# Mutating a minibinder against a Flavobacteriales acid protease

The target is an acid protease from Flavobacteriales, possibly a single domain of the full protein. Its binding site combines a helix, neighbouring strands and loops, and offers both hydrophobic and polar side chains.

Target sequence: MKKKKKKISLEITSSKHLVCVLKLNNKDAVFLVDTGASNSCFDVLKKDKYDLQSKGVKMELTSAAEKKLGAISSDNCKLIFNPQKVIDITLMLIDMSTINGALREQKEKEIDGILGSDILNEIKAKIDYENLSIYFT

Starting minibinder, 68 residues: QEEEEGLSDEEAARRFKRLMEDALSRGQIDPSQYAVLRIALSIAEFSGNPGEVRRMEAALRRFLAEQQ

Predicted starting complex, target first:
């Protein structure tokens, strides 16, 4: 049942990137929206804050990381767009320090994750630069 | 000396982009790490500060060296 326009507000950064706020596991998280990312990602350093469970690989950010070329993932994360649209997603857990370093150099707020095409396609997203909104179904 | 004089914002960005593309093709980074670097580069490009891109390149080269 849909009563209001199903949309998420976007903000645009000084570098013309789009960010939005969604609840992930019942906590607000800032996502950078990127249609060029096939898989959505989240900051591995915030794994405990957002109660993200690693899957398939132990969370060992040590010198032994040479053997771990693939991303660590977290399944069954709850992403809330509005009270009527909650989806279970998988997030790749990646160090976001490089992005956040670049954002800090531009005096922008840090991000927590990347909302990629996997999720955008699942919600049938329409990205509207004129109204700074993502419409979903 | 000539390296600093010869690098524009565009040249520094192109060099970094090639490095991350090569790393991806060689399996040294995965597609999600690549997306993070691509986004970081586009943010840095907007500032017009090639020093930031060079710092990013140095960090990536250190990460890649650790993968061996």
């Amino acid at each position: 049942m849909k009563k209001k326009k199903k949309k998420i507000s976007l903000e645009i950064t000084s570098s013309k990137h789009l960010v939005c706020v969604l609840k992930l596991n019942n906590k607000d998280a800032v996502f950078l929206v990127d249609t060029g990312a096939s898989n959505s990602c989240f900051d591995v350093l915030k794994k405990d804050k957002y109660d993200l469970q690693s899957k398939g690989v132990k969370m060992e950010l040590t010198s032994a990381a040479e053997k771990k070329l693939g991303a660590i993932s977290s399944d069954n994360c709850k992403l809330i767009f509005n009270p009527q649209k909650v989806i279970d997603i998988t997030l790749m857990l990646i160090d976001m320090s490089t992005i956040n370093g670049a954002l800090r150099e531009q005096k922008e707020k840090e991000i927590d994750g990347i909302l990629g095409s996997d999720i955008l396609n699942e919600i049938k997203a329409k990205i509207d630069y004129e109204n700074l909104s993502i419409y979903f179904t | 000396q000539e390296e600093e004089e010869g690098l524009s914002d565009e040249e520094a960005a192109r060099r970094f982009k090639r490095l991350m593309e090569d790393a991806l093709s060689r399996g040294q980074i995965d597609p999600s790490q690549y997306a993070v670097l691509r986004i970081a580069l586009s943010i840095a490009e907007f500032s017009g500060n090639p020093g930031e891109v060079r710092r990013m390149e140095a960090a990536l080269r250190r990460f890649l060296a650790e993968q061996q």

The binder meets the site mainly through its third helix, with additional contacts from the fourth. Every structure and every effect on binding described here comes from computation, not experiment. Each mutant is built on the best design so far, and only improvements are carried forward.

## Ile43 to Leu

Where Ile43 becomes Leu, the binder's predicted affinity falls steeply. In helix 3, isoleucine fits against the target's Ser15, Ala102, Leu103 and Gln106. Leucine keeps a backbone hydrogen bond to Gln106 but trades packing with Ser15 and Gln106 for the target's His17 and Ile99. Binder Ser42 also loses its hydrogen bond to His17, and binder Glu52 leaves target Glu105. These side chains are equal in size, so branching probably matters here.

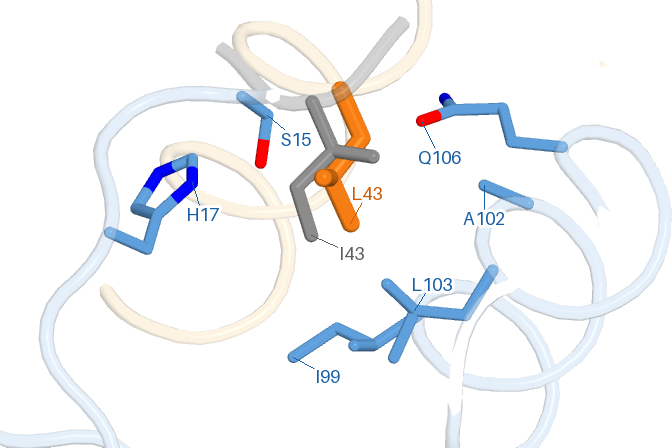
Ile43 to Leu, with the old side chain gray, the new one orange, and target residues including Ser15, His17 and Gln106 blue. Throughout, dashed lines are the polar contacts of just the one model drawn; the text goes by what most predictions agree on, which may be fewer bonds.

## Glu66 to Gln

The modelled interaction of the Glu66 to Gln mutant keeps the strength of the starting design. Neither residue makes lasting contact with the target from this end of helix 4, so the charge seems dispensable.

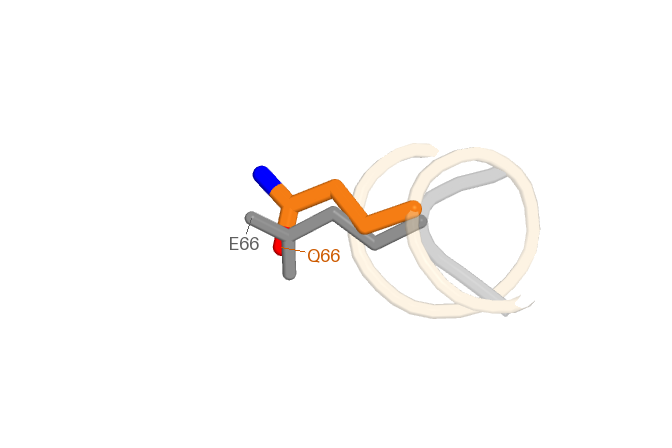
Glu66 to Gln, with no target residue near enough to draw.

## Ala35 to Asp

Ala35 to Asp, compared with the starting design, is predicted to enhance affinity and is carried forward. Both residues rest against target Ala37 from helix 3, so the contacts do not explain the gain. Aspartate might steady nearby binder Arg38, but that is conjecture.

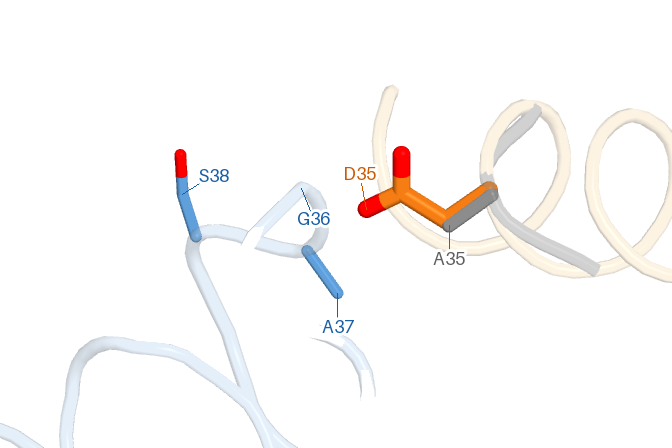
Ala35 to Asp beside target Gly36, Ala37 and Ser38.

## Ala44 to Leu and Phe63 to Tyr

Ala44 to Leu with Phe63 to Tyr leaves computed binding about the same. Leucine settles against target Ala102, which alanine only grazes, while tyrosine in helix 4 gives up phenylalanine's contact with target Leu69. The hydrogen bond to target Gln106 passes from the binder's Ile43 backbone to its Ser47. These changes may each be minor, or they may cancel.

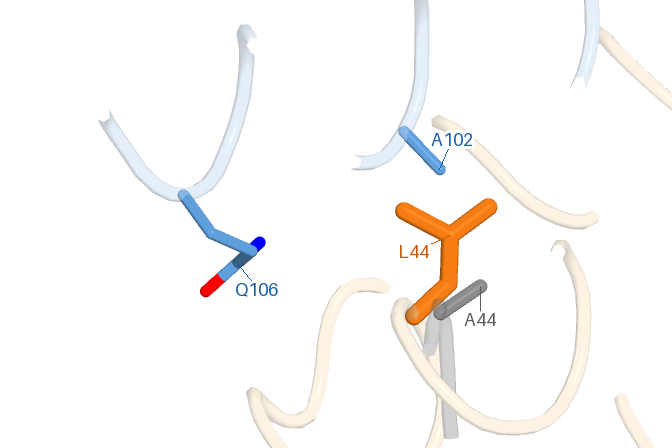
Ala44 to Leu near target Ala102 and Gln106.

## Gly51 to Arg

Where Gly51 becomes Arg, predicted affinity is preserved. Neither residue engages the target from this helix 4 position, which probably explains why so much added bulk and charge is tolerated.

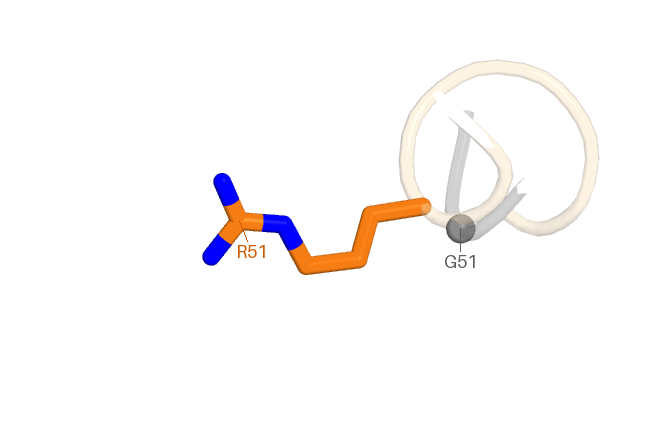
Gly51 to Arg, with no target residue within drawing range.

## Arg55 to Lys

The Arg55 to Lys mutant is expected to bind about as well as the best design so far. Arginine in helix 4 only brushes target Glu105, and lysine has no persistent partner. There appears to be little to lose at this stage.

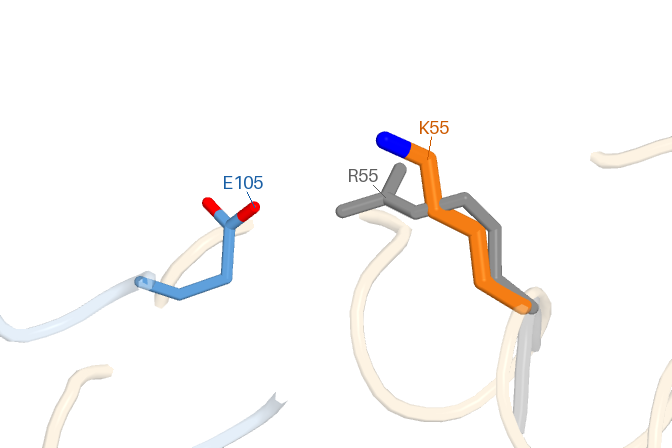
Arg55 to Lys near target Glu105.

## Ala44 to Arg

Ala44 to Arg is predicted to preserve affinity relative to the best design so far. Arginine lies against target Ala102 and forms a salt bridge with target Glu105, and binder Ser47 again takes over the bond to target Gln106. However, binder Ser32 and Val36 lose contact with target Ile94 and Met96, respectively. Those losses may offset the bridge, whose charges must also shed water to pair.

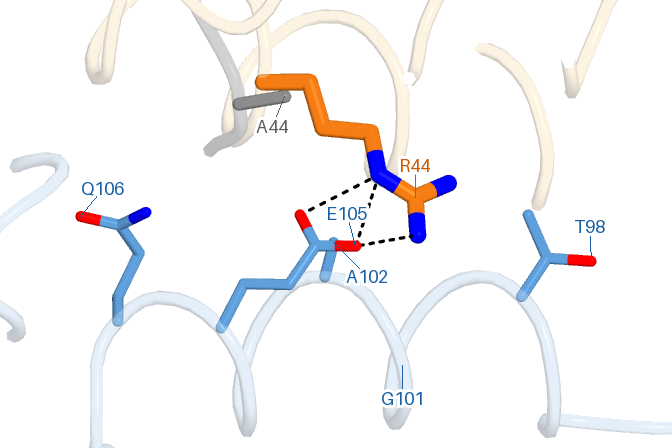
Ala44 to Arg with target residues including Ala102, Glu105 and Gln106.

## Arg38 to Gln and Glu52 to Gln

Changing both Arg38 and Glu52 to Gln weakens modelled binding. Arg38 in helix 3 forms a salt bridge with target Asp34 and a hydrogen bond to the backbone of target Gly36, and the shorter, neutral glutamine makes neither. In helix 4, Gln52 stays against target Glu105 and adds hydrogen bonds to the target's Gln106 and Ala102 backbone. Losing arginine is the likelier cause, though neither mutation is tested alone.

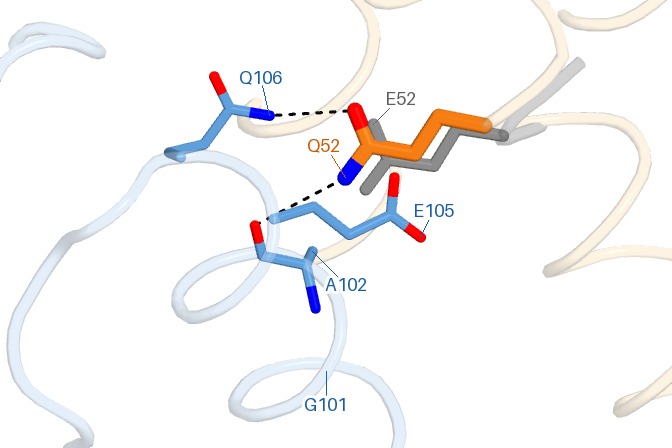
Glu52 to Gln among target Gly101, Ala102, Glu105 and Gln106.

## Ser42 to Pro

Where Ser42 becomes Pro, computed affinity drops. Serine's hydrogen bond to target His17 disappears, and binder Phe46 exchanges contact with target Lys16 for target Gln106. Proline lacks both a hydroxyl and a backbone amide hydrogen, so it may distort helix 3 as well as remove the bond.

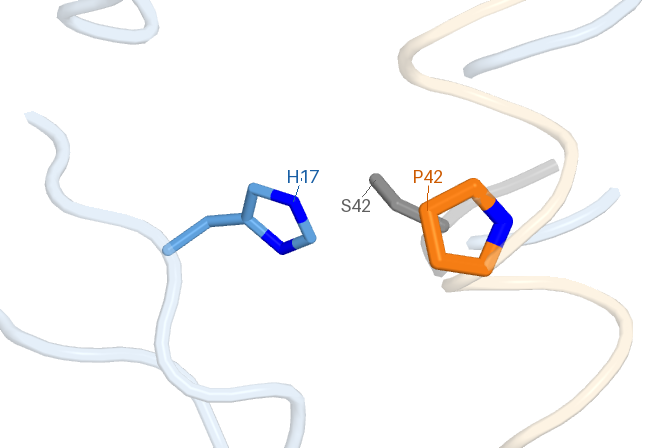
Ser42 to Pro beside target His17.

## Glu52 to Ile

The predicted interaction of the Glu52 to Ile mutant matches that of the best design so far. Isoleucine touches target Glu105 just as glutamate does. Removing a negative charge beside that acidic residue is apparently not enough to help.

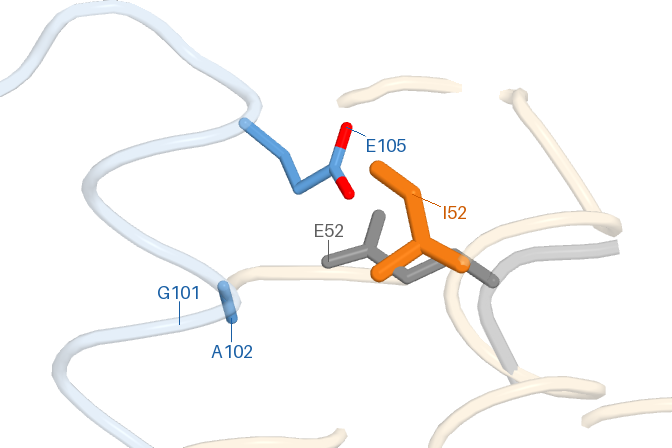
Glu52 to Ile near target Gly101, Ala102 and Glu105.

## Asp30 to Glu

Asp30 to Glu is predicted to preserve affinity for the target. Aspartate, in a binder loop, skims target Ala71 and Ile94, whereas the longer glutamate reaches target Leu69. A charged side chain probably gains little from leaning on a hydrophobic one.

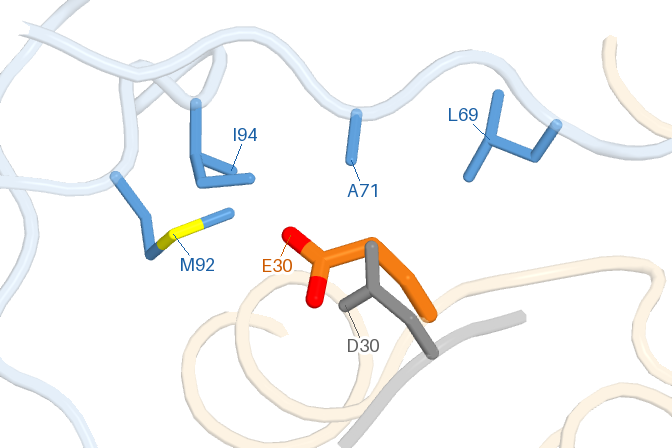
Asp30 to Glu with target Leu69, Ala71, Met92 and Ile94.

## Glu52 to Trp

Glu52 to Trp leaves modelled binding essentially unchanged. Tryptophan leaves target Glu105 to cover the target's Thr98, Gly101 and Ala102, and hydrogen-bonds to the Thr98 backbone. The bond to target Gln106 again moves from binder Ile43 to Ser47. The contacts do not explain why this broader footprint brings no benefit.

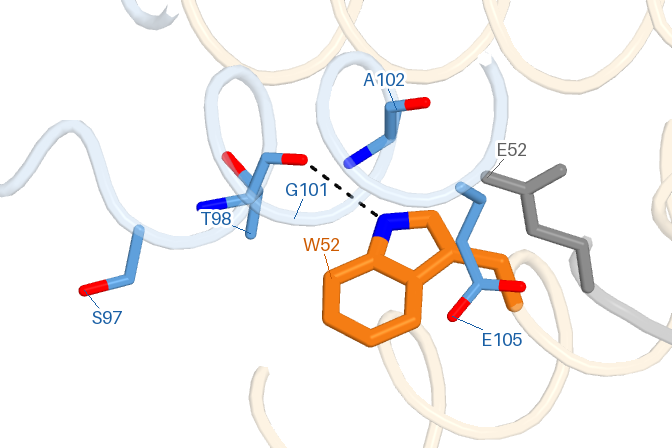
Glu52 to Trp with target residues including Thr98, Gly101 and Ala102.

## Val36 to Thr and Ile43 to Pro

Where Val36 becomes Thr and Ile43 becomes Pro, predicted affinity plunges. The mutant cannot be placed reliably on the target, so its contacts are unknown. Threonine brings a hydroxyl to a position that faced target Ile94, Met96 and Ile99, all hydrophobic. Proline replaces a closely fitted isoleucine and may kink helix 3. Either mutation, or both, could be responsible.

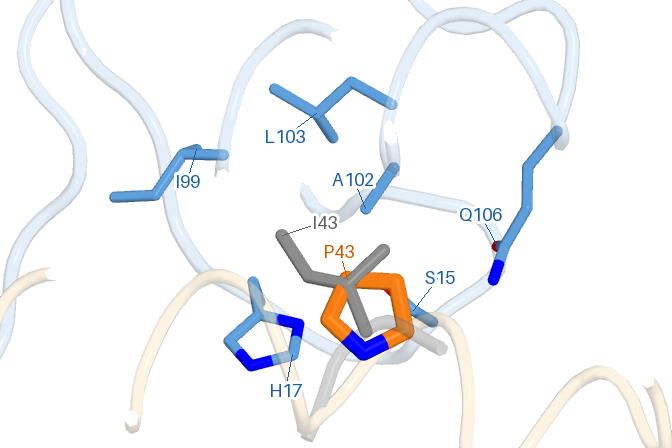
Ile43 to Pro, overlaid on the earlier design's pose, with target residues including Ser15, His17, Leu103 and Gln106.

## Gln33 to Glu and Ala44 to Trp

The mutant combining Gln33 to Glu and Ala44 to Trp loses computed binding strength against the best design so far. Residue 33 still touches target Ile94, and tryptophan firms up alanine's faint contact with target Ala102, so no lost contact explains the result. A charge beside Ile94 or crowding by the large ring could be costly, but the two cannot be separated here.

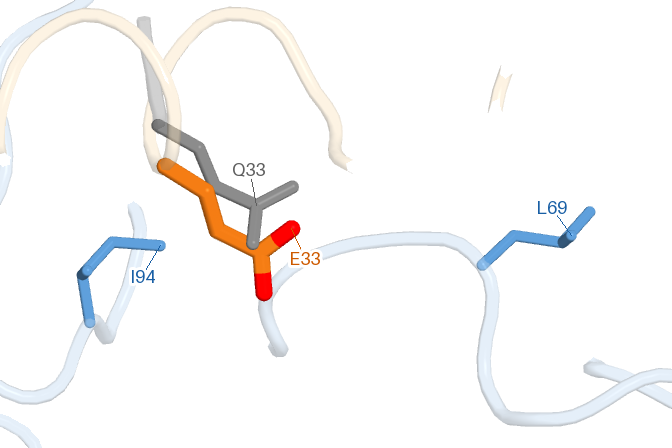
Gln33 to Glu near target Leu69 and Ile94.

## Glu52 to Tyr and Phe63 to Gln

Glu52 to Tyr with Phe63 to Gln is predicted to enhance affinity over the best design so far, and both are carried forward alongside Asp35. Tyrosine lies across target Gly101, Ala102 and Glu105 and hydrogen-bonds to the target backbone at Thr98 and Ala102. Gln63 lets go of target Leu69, and binder Ser47 replaces Ile43 in bonding to target Gln106.

Small glycine and alanine residues leave the target helix accessible, which plausibly suits a flat ring bearing a hydroxyl. Yet tryptophan brings no gain here, so an aromatic ring alone seems insufficient, and Gln63 may share the credit.

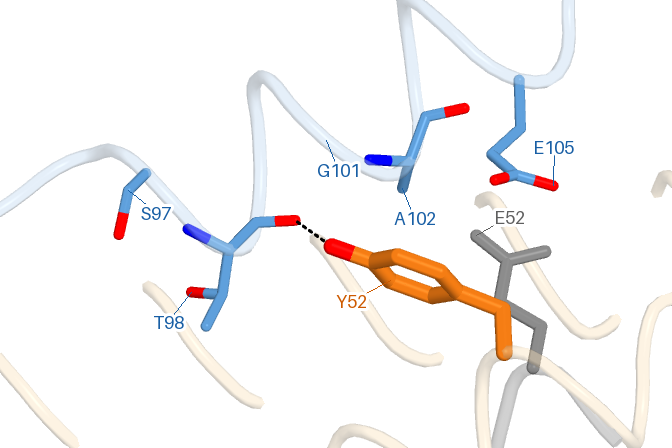
Glu52 to Tyr with target residues including Thr98, Gly101, Ala102 and Glu105.

## Leu19 to Glu and Gln33 to Leu

Leu19 to Glu with Gln33 to Leu leaves predicted binding about level. Position 19, in helix 2, stays off the interface, and either residue at 33 now only grazes target Ile94. Elsewhere, binder Ile43, Tyr52 and Met56 gain contacts while Val36, Leu37 and Arg38 lose some, perhaps an even exchange.

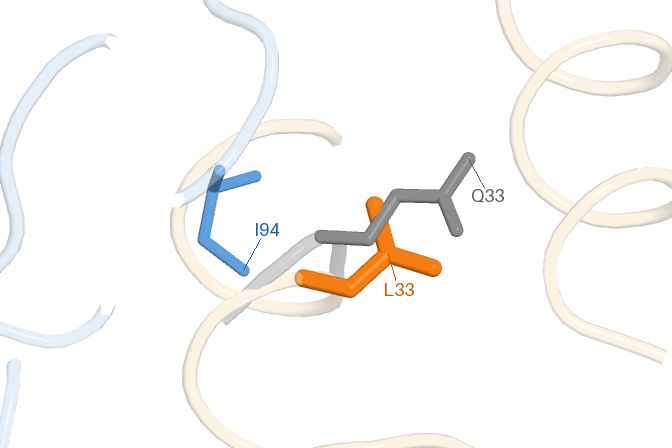
Gln33 to Leu beside target Ile94.

## Gln28 to Glu

Where Gln28 becomes Glu, modelled affinity holds. Both versions of this loop residue make only glancing contact with target Leu69, so the new charge probably remains in water.

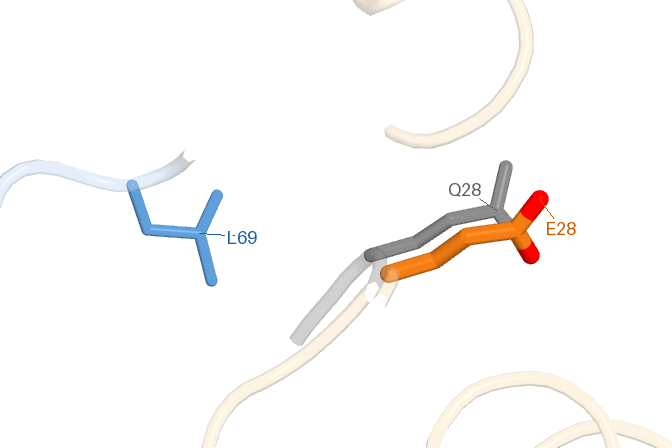
Gln28 to Glu near target Leu69.

## Gln67 to Ala

The Gln67 to Ala mutant keeps the predicted binding strength of the best design so far. Neither residue holds onto the target from the end of helix 4. Binder Arg38 loses its packing against target Gly36, at no evident cost.

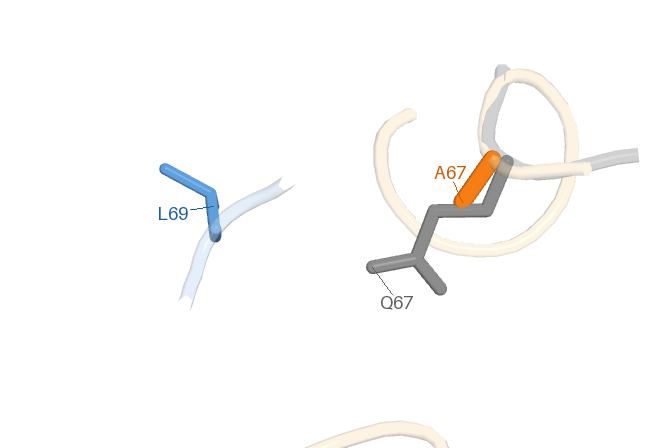
Gln67 to Ala with target Leu69.

## Phe46 to Leu

Phe46 to Leu, compared with the best design so far, is predicted to reduce affinity. The ring in helix 3 spans target Ser14, Ser15 and Lys16, whereas leucine reaches only Ser15. Binder Ser47 and Tyr52 also lose hydrogen bonds to target Gln106 and Thr98, respectively, and binder Arg38 no longer rests against target Gly36. The broad ring may therefore help seat the whole binder.

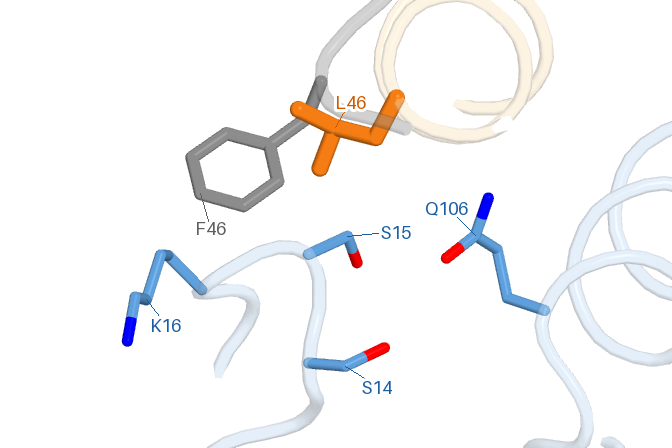
Phe46 to Leu with target Ser14, Ser15, Lys16 and Gln106.

## The resulting design

The best design overall carries Ala35 to Asp, Glu52 to Tyr and Phe63 to Gln. It is predicted to bind better than the starting design, with a confidently modelled interface.

Final sequence: QEEEEGLSDEEAARRFKRLMEDALSRGQIDPSQYDVLRIALSIAEFSGNPGYVRRMEAALRRQLAEQQ

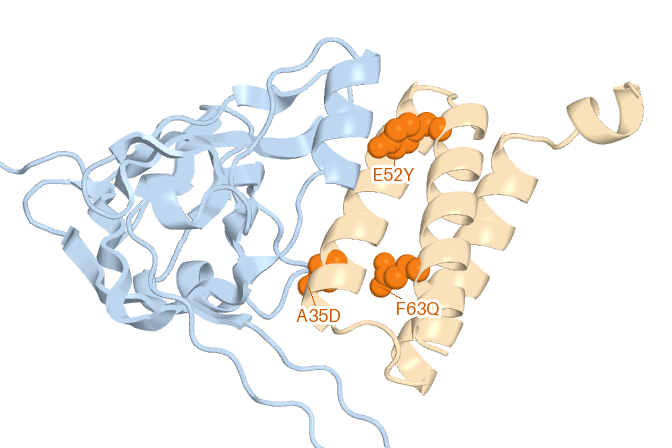
The final complex, with the target pale blue, the binder pale orange and the mutated side chains as orange spheres.

## What this target wants from a binder

The predictions favor a helix with a closely fitted hydrophobic face. Binder Val36, Ile39 and Ala40 gather around target Ile99, although their individual contributions are untested. Isoleucine is strongly preferred to leucine at binder position 43, as is phenylalanine, by a smaller margin, at 46.

Around that face, the favored binder has Arg38 paired with target Asp34, Ser42 bonded to target His17, and Asp35 beside target Ala37. In helix 4, Tyr52 against the target helix is favored in combination with Gln63. Binder Ser47 bonds to target Gln106, and binder Asn49 and Arg55 engage target Glu105.

The predictions argue against proline within helix 3 and against combining Glu33 with Trp44 in the binder, and probably against removing its Arg38. Single mutations away from the interface change little, and an added contact does not by itself promise higher predicted affinity.